The starting design was an 85-residue helical minibinder, modelled against a largely helical face of a bacterial DNA-binding protein.

Target: MNTTELIKQWAIDRNLHTADPNKQFDKLIEEYGELVNGLNKGNKEIIVDSIGDMYVVLTIMMQQINGYMDTALRLSNYYDGTATTLDYVERLYYLGKTLKEFTDGNTDLFSAVQTMVTEVIELLKETSKENDVSFDECIDAAYNEIKDRKGKMIDGVFVKESDLID

Starting design: MDKDYRERFERNKERFDRIIEEDPELLDELLDELYEAYIEKYPDPDKPITRRRVVKLLMGMAHEDIIDVDHIEKLVDLFFEKYGR

The two are predicted to dock like this:
Amino acid sequence: MNTTELIKQWAIDRNLHTADPNKQFDKLIEEYGELVNGLNKGNKEIIVDSIGDMYVVLTIMMQQINGYMDTALRLSNYYDGTATTLDYVERLYYLGKTLKEFTDGNTDLFSAVQTMVTEVIELLKETSKENDVSFDECIDAAYNEIKDRKGKMIDGVFVKESDLID
Amino acid sequence: MDKDYRERFERNKERFDRIIEEDPELLDELLDELYEAYIEKYPDPDKPITRRRVVKLLMGMAHEDIIDVDHIEKLVDLFFEKYGR
């Protein structure tokens, strides 16, 4: 089972796969902020963790809409542009806007949402190249960190045990 | 949210597969339309057609909900079979 399928099973085991994909978008924005922090500091460890965490969030988001993450991963191999902050902001804007329209009932946007996920993955791959880190290693590291993580679903969000209130 | 959207997508995929297998004239017309879009986006006739450019053209169309994302890889192969030299 490849790492993407392991992430999907991790989410199934926690009933996260049925949760609101718009909450996953909020999480994606949070993780992008961490990536920006890593990039500004030149901190490869933060960059690796953030790329992997963003991929995990995108995988779960795609799962929640019943999309095809393996197709997105293959189609994301054809990008040769830049991965600036403005590139990310543009793609994240379209993804968030279109995902909301999709979940509000415009299901004709199914392919468009999946394409916009693919476009964020393109930027993650370009960022990994720019920083001399392996995209596949980022993904594997992210799964290895979460695979034994414990927690609860609270209001459609998975809250890890260390963040639960005593 | 309309739970039938996945079924519509699978039906469109089946219809597309039937066109490829059973309607070569319609397929040829679709490919000619894609070729015209390609030339409009990449107008230099002396540059070779590349897989990257065809994929990015088709992703742009899927981004605009003109085609289904699952058709892209097969359309790339068919486009190259017809126009790749």

The binder's first helix lay against target Tyr68 and Phe110. Its fourth ran from target Tyr78 and Asp80 past Glu122 to Thr115 and Met116, and its fifth met target Ser111, Arg74 and Leu75. All structures and binding outcomes here were predicted by computer, not measured.

The first mutant combined Arg6Lys and Asp68Leu. Binder Arg6 had hydrogen-bonded to target Tyr68 and the Asn66 backbone and leaned on Phe110; binder Asp68 only grazed target Ser111. The pair was predicted to weaken binding. Lysine still lay against target Tyr68 but made neither hydrogen bond, perhaps because it lacks arginine's broad array of donors.

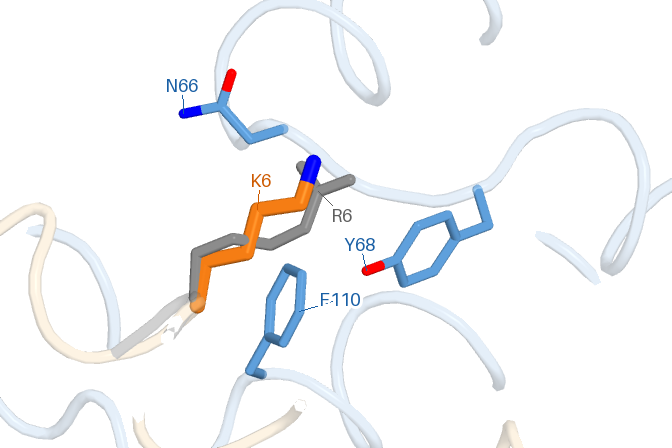
Arg6Lys, with the old side chain gray, the new one orange, and target Asn66, Tyr68 and Phe110 blue. Here and below, any dashes link polar atoms that lie close in one sampled model; the description keeps to bonds found in a majority of the models.

Arg52Ile came with Ile67Asn. The arginine had rested on target Tyr78 and formed a salt bridge with Asp80, while the isoleucine brushed target Ser111. The calculation strongly disfavored this mutant. No reliable pose emerged, though losing the charge pair was a plausible cause.

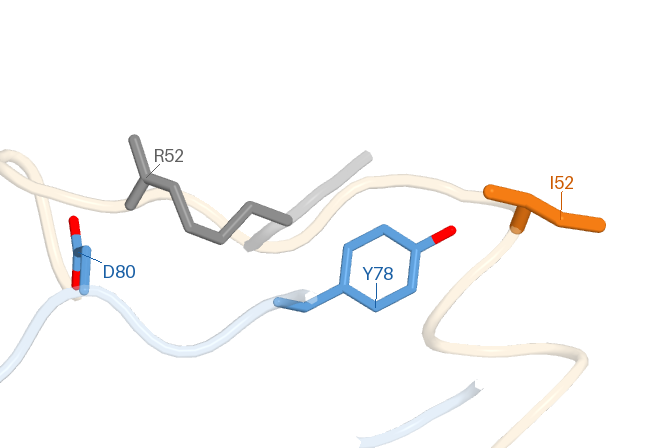
Arg52Ile overlaid on the starting pose, beside target Tyr78 and Asp80.

Arg6Lys returned alongside Ile72Pro, altering side chains that had touched target Tyr68 and Leu75, respectively. The mutant came out behind in the prediction. It sat differently, with neither new residue in steady contact, and proline may have distorted the fifth helix.

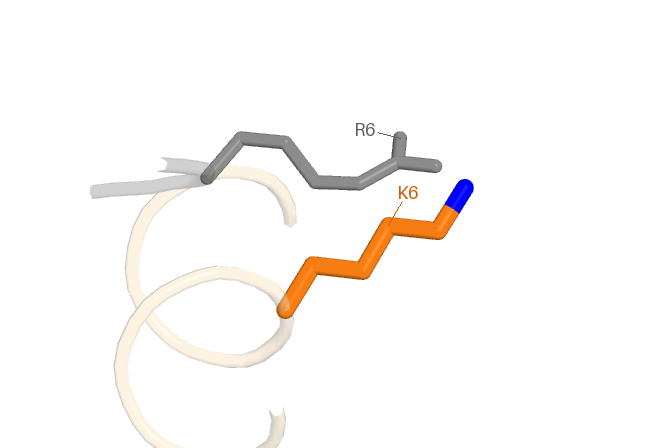
Arg6Lys, with the old binder superimposed on the mutant's pose.

Tyr5Phe and Glu73Gln removed a hydroxyl and a charge. The tyrosine had hydrogen-bonded to target Asn66 and the Ile65 backbone, and the glutamate had paired with target Arg74. Together the swaps were predicted to be harmful. Phenylalanine found no steady partner, glutamine only skimmed target Arg74 and Tyr78, and binder Arg6 lost its hydrogen bonds, suggesting that both helices had loosened.

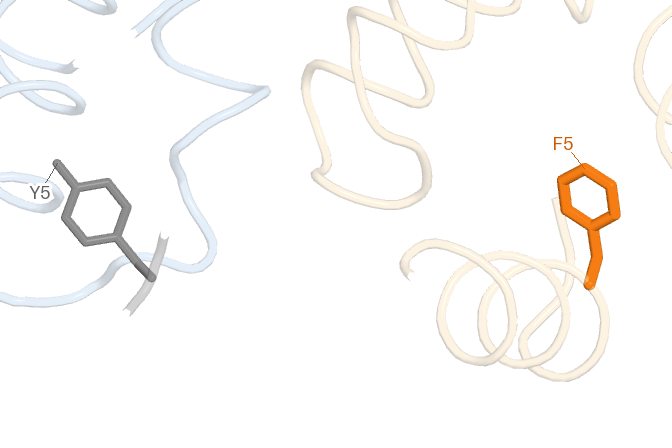
Tyr5Phe, with the old binder superimposed on the mutant's pose.

Phe9Leu and Ala62Leu replaced a ring lying against target Tyr68 and Phe110 and a methyl just reaching target Ser111, Ala112 and Thr115. This was expected to be a much weaker binder. It could not be placed confidently, so lost aromatic packing and crowding by the second leucine remained guesses.

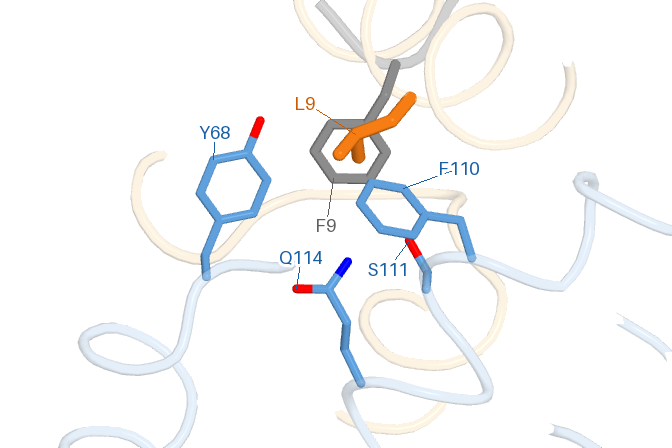
Phe9Leu overlaid on the starting pose, near target Tyr68, Phe110, Ser111 and Gln114.

Next came Arg8Ile with Val55Glu. The arginine had engaged target Thr107 and Asp108, and the valine had sat against target Tyr78. Predicted binding fell sharply, leaving no dependable pose. Removing a salt bridge or pressing a carboxylate against an aromatic ring could each have been costly.

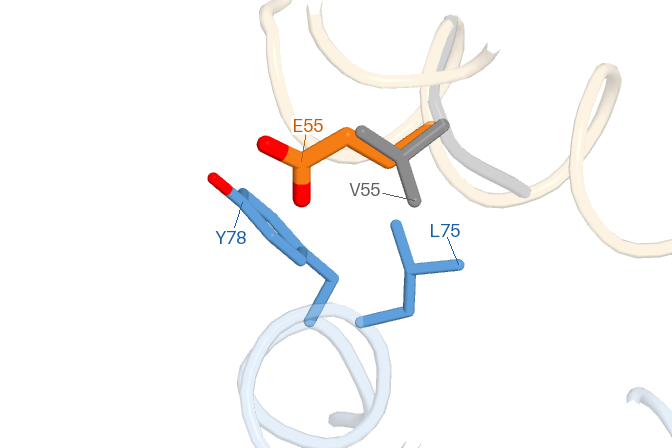
Val55Glu overlaid on the starting pose, beside target Leu75 and Tyr78.

Asp2Gln and Glu10Ile removed two acids, the first glancing off target Thr107 and the second hydrogen-bonded to target Tyr68. The calculation favored this mutant, and it became the working design, carrying both swaps forward. Neither new residue touched the target steadily. Binder Tyr5 lost its hydrogen bonds, and binder Asp65 settled against target Asp108 despite their like charges. These contacts did not explain the gain.

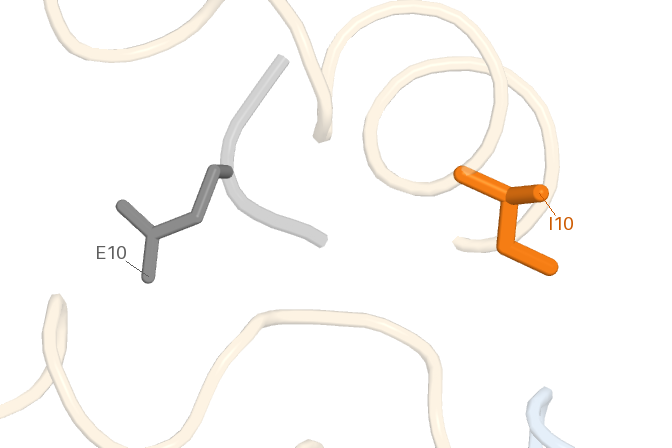
Glu10Ile, with the old binder superimposed on the mutant's pose.

Arg51Trp and Val55Trp changed two fourth-helix residues that had both pressed on target Tyr78. The mutant came out far behind the working design in the prediction. Its placement was uncertain; two indoles one turn apart may have been too bulky there.

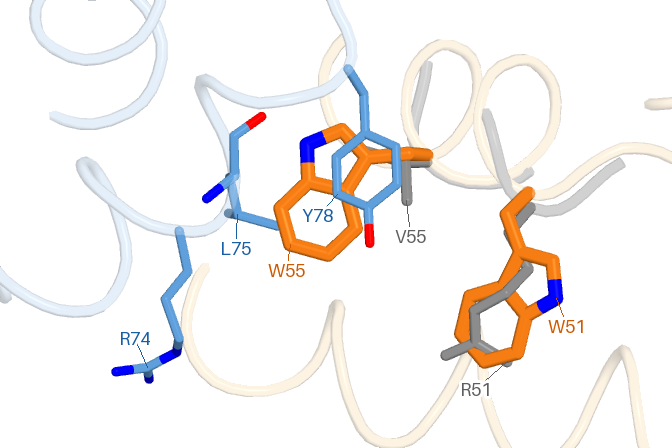
Arg51Trp and Val55Trp overlaid on the working pose, near target Arg74, Leu75 and Tyr78.

Asp65Glu lengthened the loop acid beside target Asp108, while Glu73Arg reversed the charge paired with target Arg74. The combination was predicted to be very harmful. It gave no trustworthy pose, plausibly because like charges would now meet at both sites.

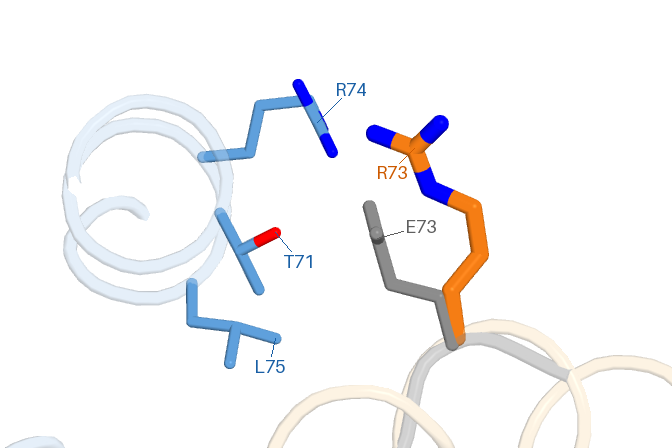
Glu73Arg overlaid on the working pose, near target Thr71, Arg74 and Leu75.

Arg51Phe and Lys56Glu replaced two basic residues touching target Tyr78, the lysine also bridging to target Glu122. They were predicted to weaken binding greatly. The geometry was unresolved, but repulsion from target Glu122 was a reasonable suspect.

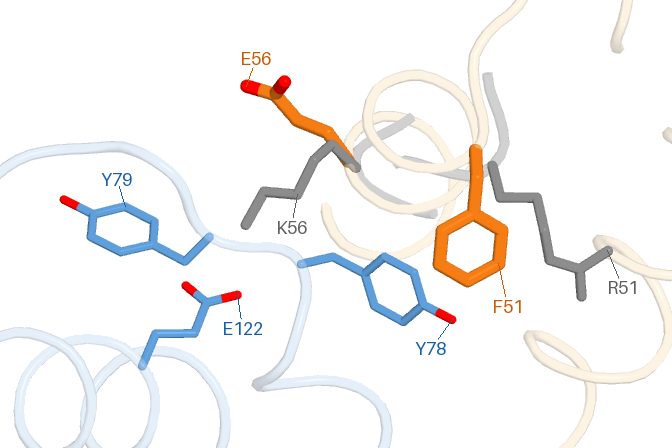
Arg51Phe and Lys56Glu overlaid on the working pose, near target Tyr78, Tyr79 and Glu122.

Val55Trp was then paired with Glu73Thr, at the contacts with target Tyr78 and Arg74. The calculation heavily disfavored the result and found no convincing arrangement. Excess bulk, the missing salt bridge, or both could have been responsible.

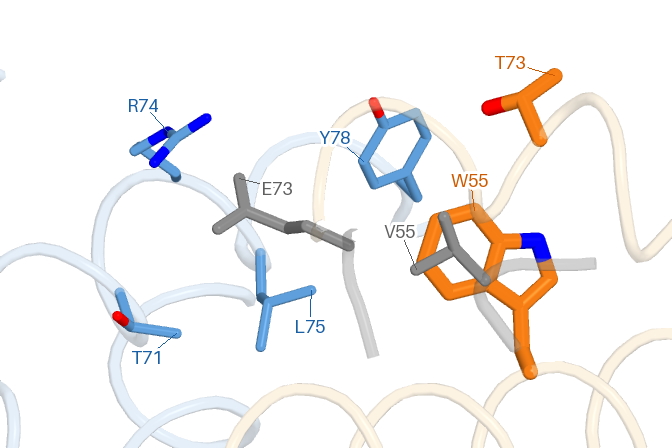
Val55Trp and Glu73Thr with target Thr71, Arg74, Leu75 and Tyr78.

His63Phe and Ile67Asp altered a histidine resting on target Met116 and a light contact with target Ser111. This mutant was expected to be a weaker binder. It shifted, bringing the phenylalanine against target Thr71, Ala72, Ser111, Gln114 and Thr115. Binder Arg52 traded target Asp80 for Glu122, and binder Lys56 lost its salt bridge. The new packing apparently did not repay the rearrangement.

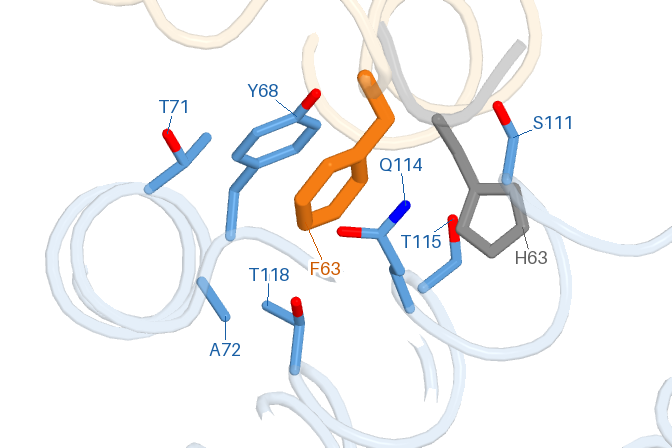
His63Phe, with the old binder superimposed, among target residues including Thr71, Ala72, Ser111, Gln114 and Thr115.

Asp65Gly and Ile72Ser trimmed the side chains against target Asp108 and Leu75. Predicted binding dropped steeply, with no well-defined pose. A more flexible loop and a reduced hydrophobic contact may have been more than this version of the interface could absorb.

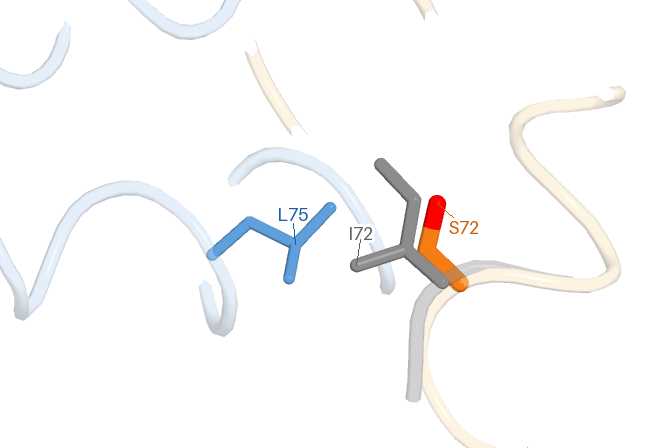
Ile72Ser overlaid on the working pose, beside target Leu75.

Asp65Ser with Glu73Arg replaced the acids facing target Asp108 and Arg74. The mutant fell far behind in the prediction. It adopted another pose in which neither new residue held a steady contact, possibly because the added arginine was repelled by target Arg74.

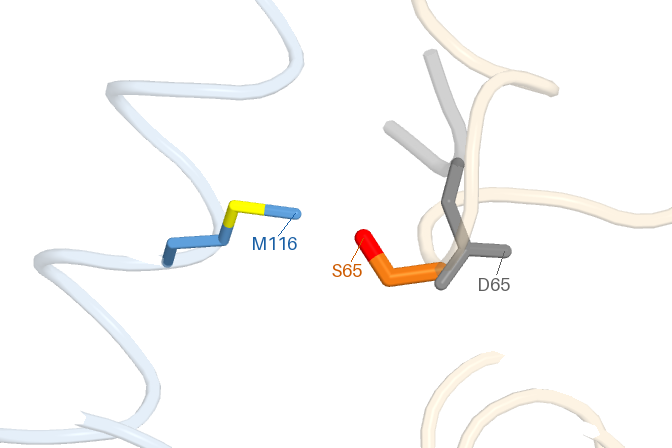
Asp65Ser near target Met116, with the old binder superimposed on the mutant's pose.

Val69Trp accompanied Glu73Gln. The valine had touched target Tyr68, Ser111 and Gln114, its backbone hydrogen-bonding to that serine, and the glutamate had bridged to target Arg74. The pair was predicted to weaken binding substantially. Yet tryptophan spread onto target Thr71, Ala72, Leu75, Thr115 and Thr118 and hydrogen-bonded to Gln114, while glutamine still touched target Arg74. The lost charge pair or strain around the indole may have outweighed the broader contact.

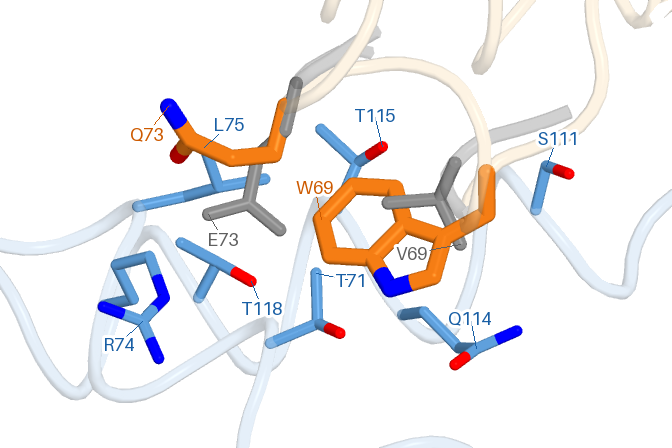
Val69Trp and Glu73Gln with target Thr71, Arg74, Leu75, Ser111, Gln114, Thr115 and Thr118.

Arg52Ile and Glu73Asp changed the arginine holding target Tyr78 and Asp80 and shortened the acid reaching target Arg74. A far weaker binder was expected, and no pose was credible. Isoleucine cannot form a salt bridge, and aspartate may have been too short to keep the other.

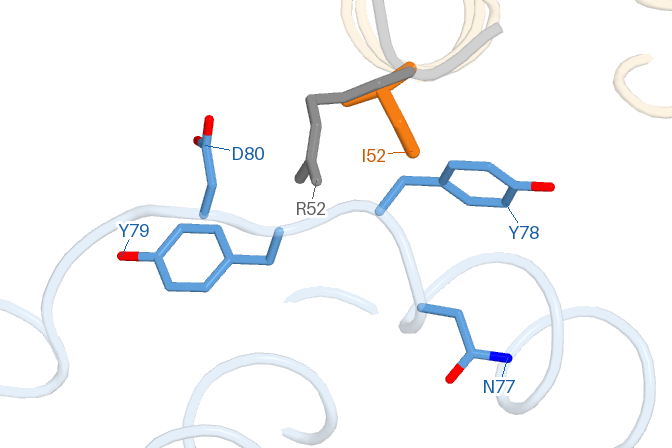
Arg52Ile overlaid on the working pose, beside target Asn77, Tyr78, Tyr79 and Asp80.

Lys56Arg and His63Lys lay along the fourth helix, where the old lysine had met target Tyr78 and Glu122 and the histidine target Met116. They were predicted to strengthen binding, and both joined the working design. Binder Arg56 kept the salt bridge and added a hydrogen bond to the target Tyr78 backbone. Binder Lys63 stretched along target Thr115 and Met116 into a new salt bridge with Glu119, and binder Arg51 gained a hydrogen bond to target Tyr78. Better pairing with this acidic surface probably helped, though neither swap was tested alone.

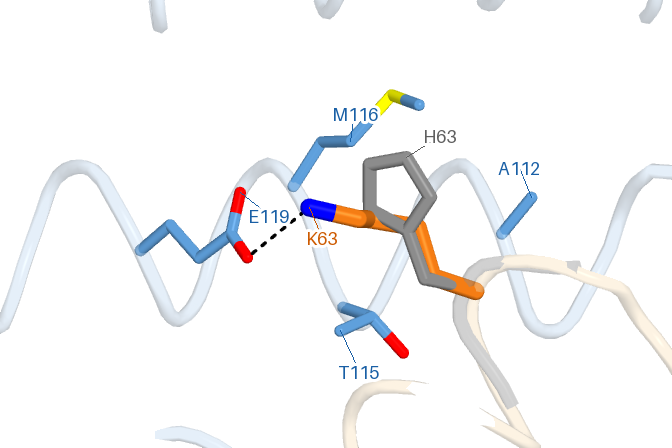
His63Lys with target Ala112, Thr115, Met116 and Glu119.

Asp65Gly and Ile72Ser were repeated on this background. The aspartate now touched target Asp108, Leu109 and Ala112 and hydrogen-bonded to the Ser111 and Ala112 backbone; the isoleucine still met target Leu75. This time the pair was predicted to be harmless, leaving binding about level, and was not kept. Glycine made no steady contact, while serine stayed against target Leu75. The reinforced fourth helix may have made these positions less critical.

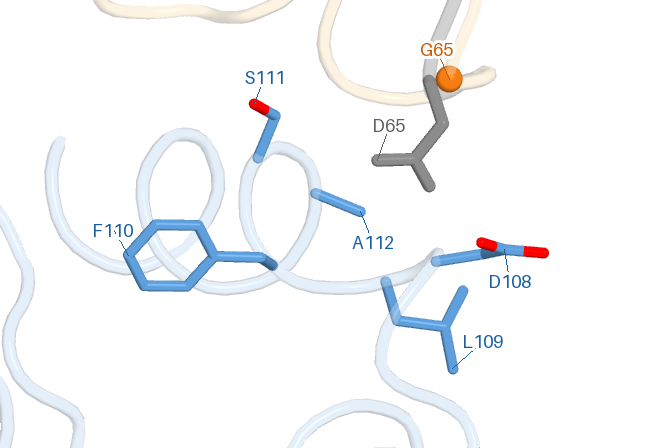
Asp65Gly beside the target stretch from Asp108 to Ala112.

The best design overall carried Asp2Gln, Glu10Ile, Lys56Arg and His63Lys. It had a confidently modelled interface and came out far ahead of the start in the prediction.

Final design: MQKDYRERFIRNKERFDRIIEEDPELLDELLDELYEAYIEKYPDPDKPITRRRVVRLLMGMAKEDIIDVDHIEKLVDLFFEKYGR

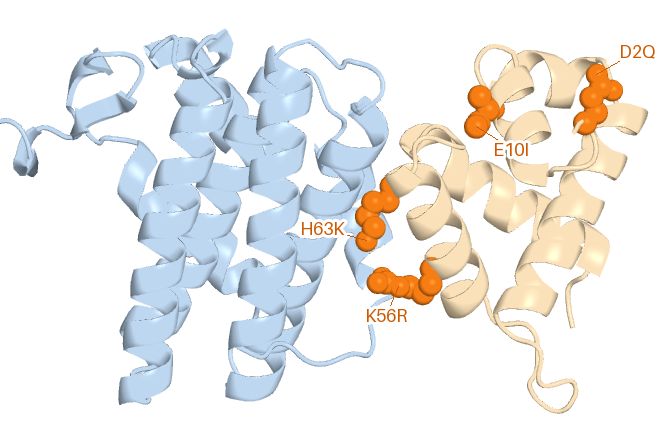
The final complex, with the target pale blue, the binder pale orange, and side chains that differ from the start as orange spheres.

Taken together, the predictions favored a basic fourth helix facing the target's Tyr78 loop and nearby acids. Binder Arg51, Arg52 and Arg56 supplied packing and hydrogen bonds around target Tyr78, with compact binder Val55 beside them, while binder Arg56 and Lys63 paired with target Glu122 and Glu119. Binder Met59 covered target Thr115 and Thr118, although it was never varied. On the fifth helix, the preference was for a modest hydrophobic residue at binder position 69 and a glutamate at 73 opposite target Arg74. Binder Asp65 and Ile72 became replaceable once the fourth helix had changed, and the first helix no longer figured among the main contacts.

Because swaps always came in pairs, the rules for single positions remained inferences. The predictions argued against tryptophan or an acid at binder position 55, aromatics at 51, 63 or 69, removing the positive charge at 52 or 56, and neutralizing, shortening or reversing the acid at 73. On this surface they favored matched charges on long side chains over added bulk.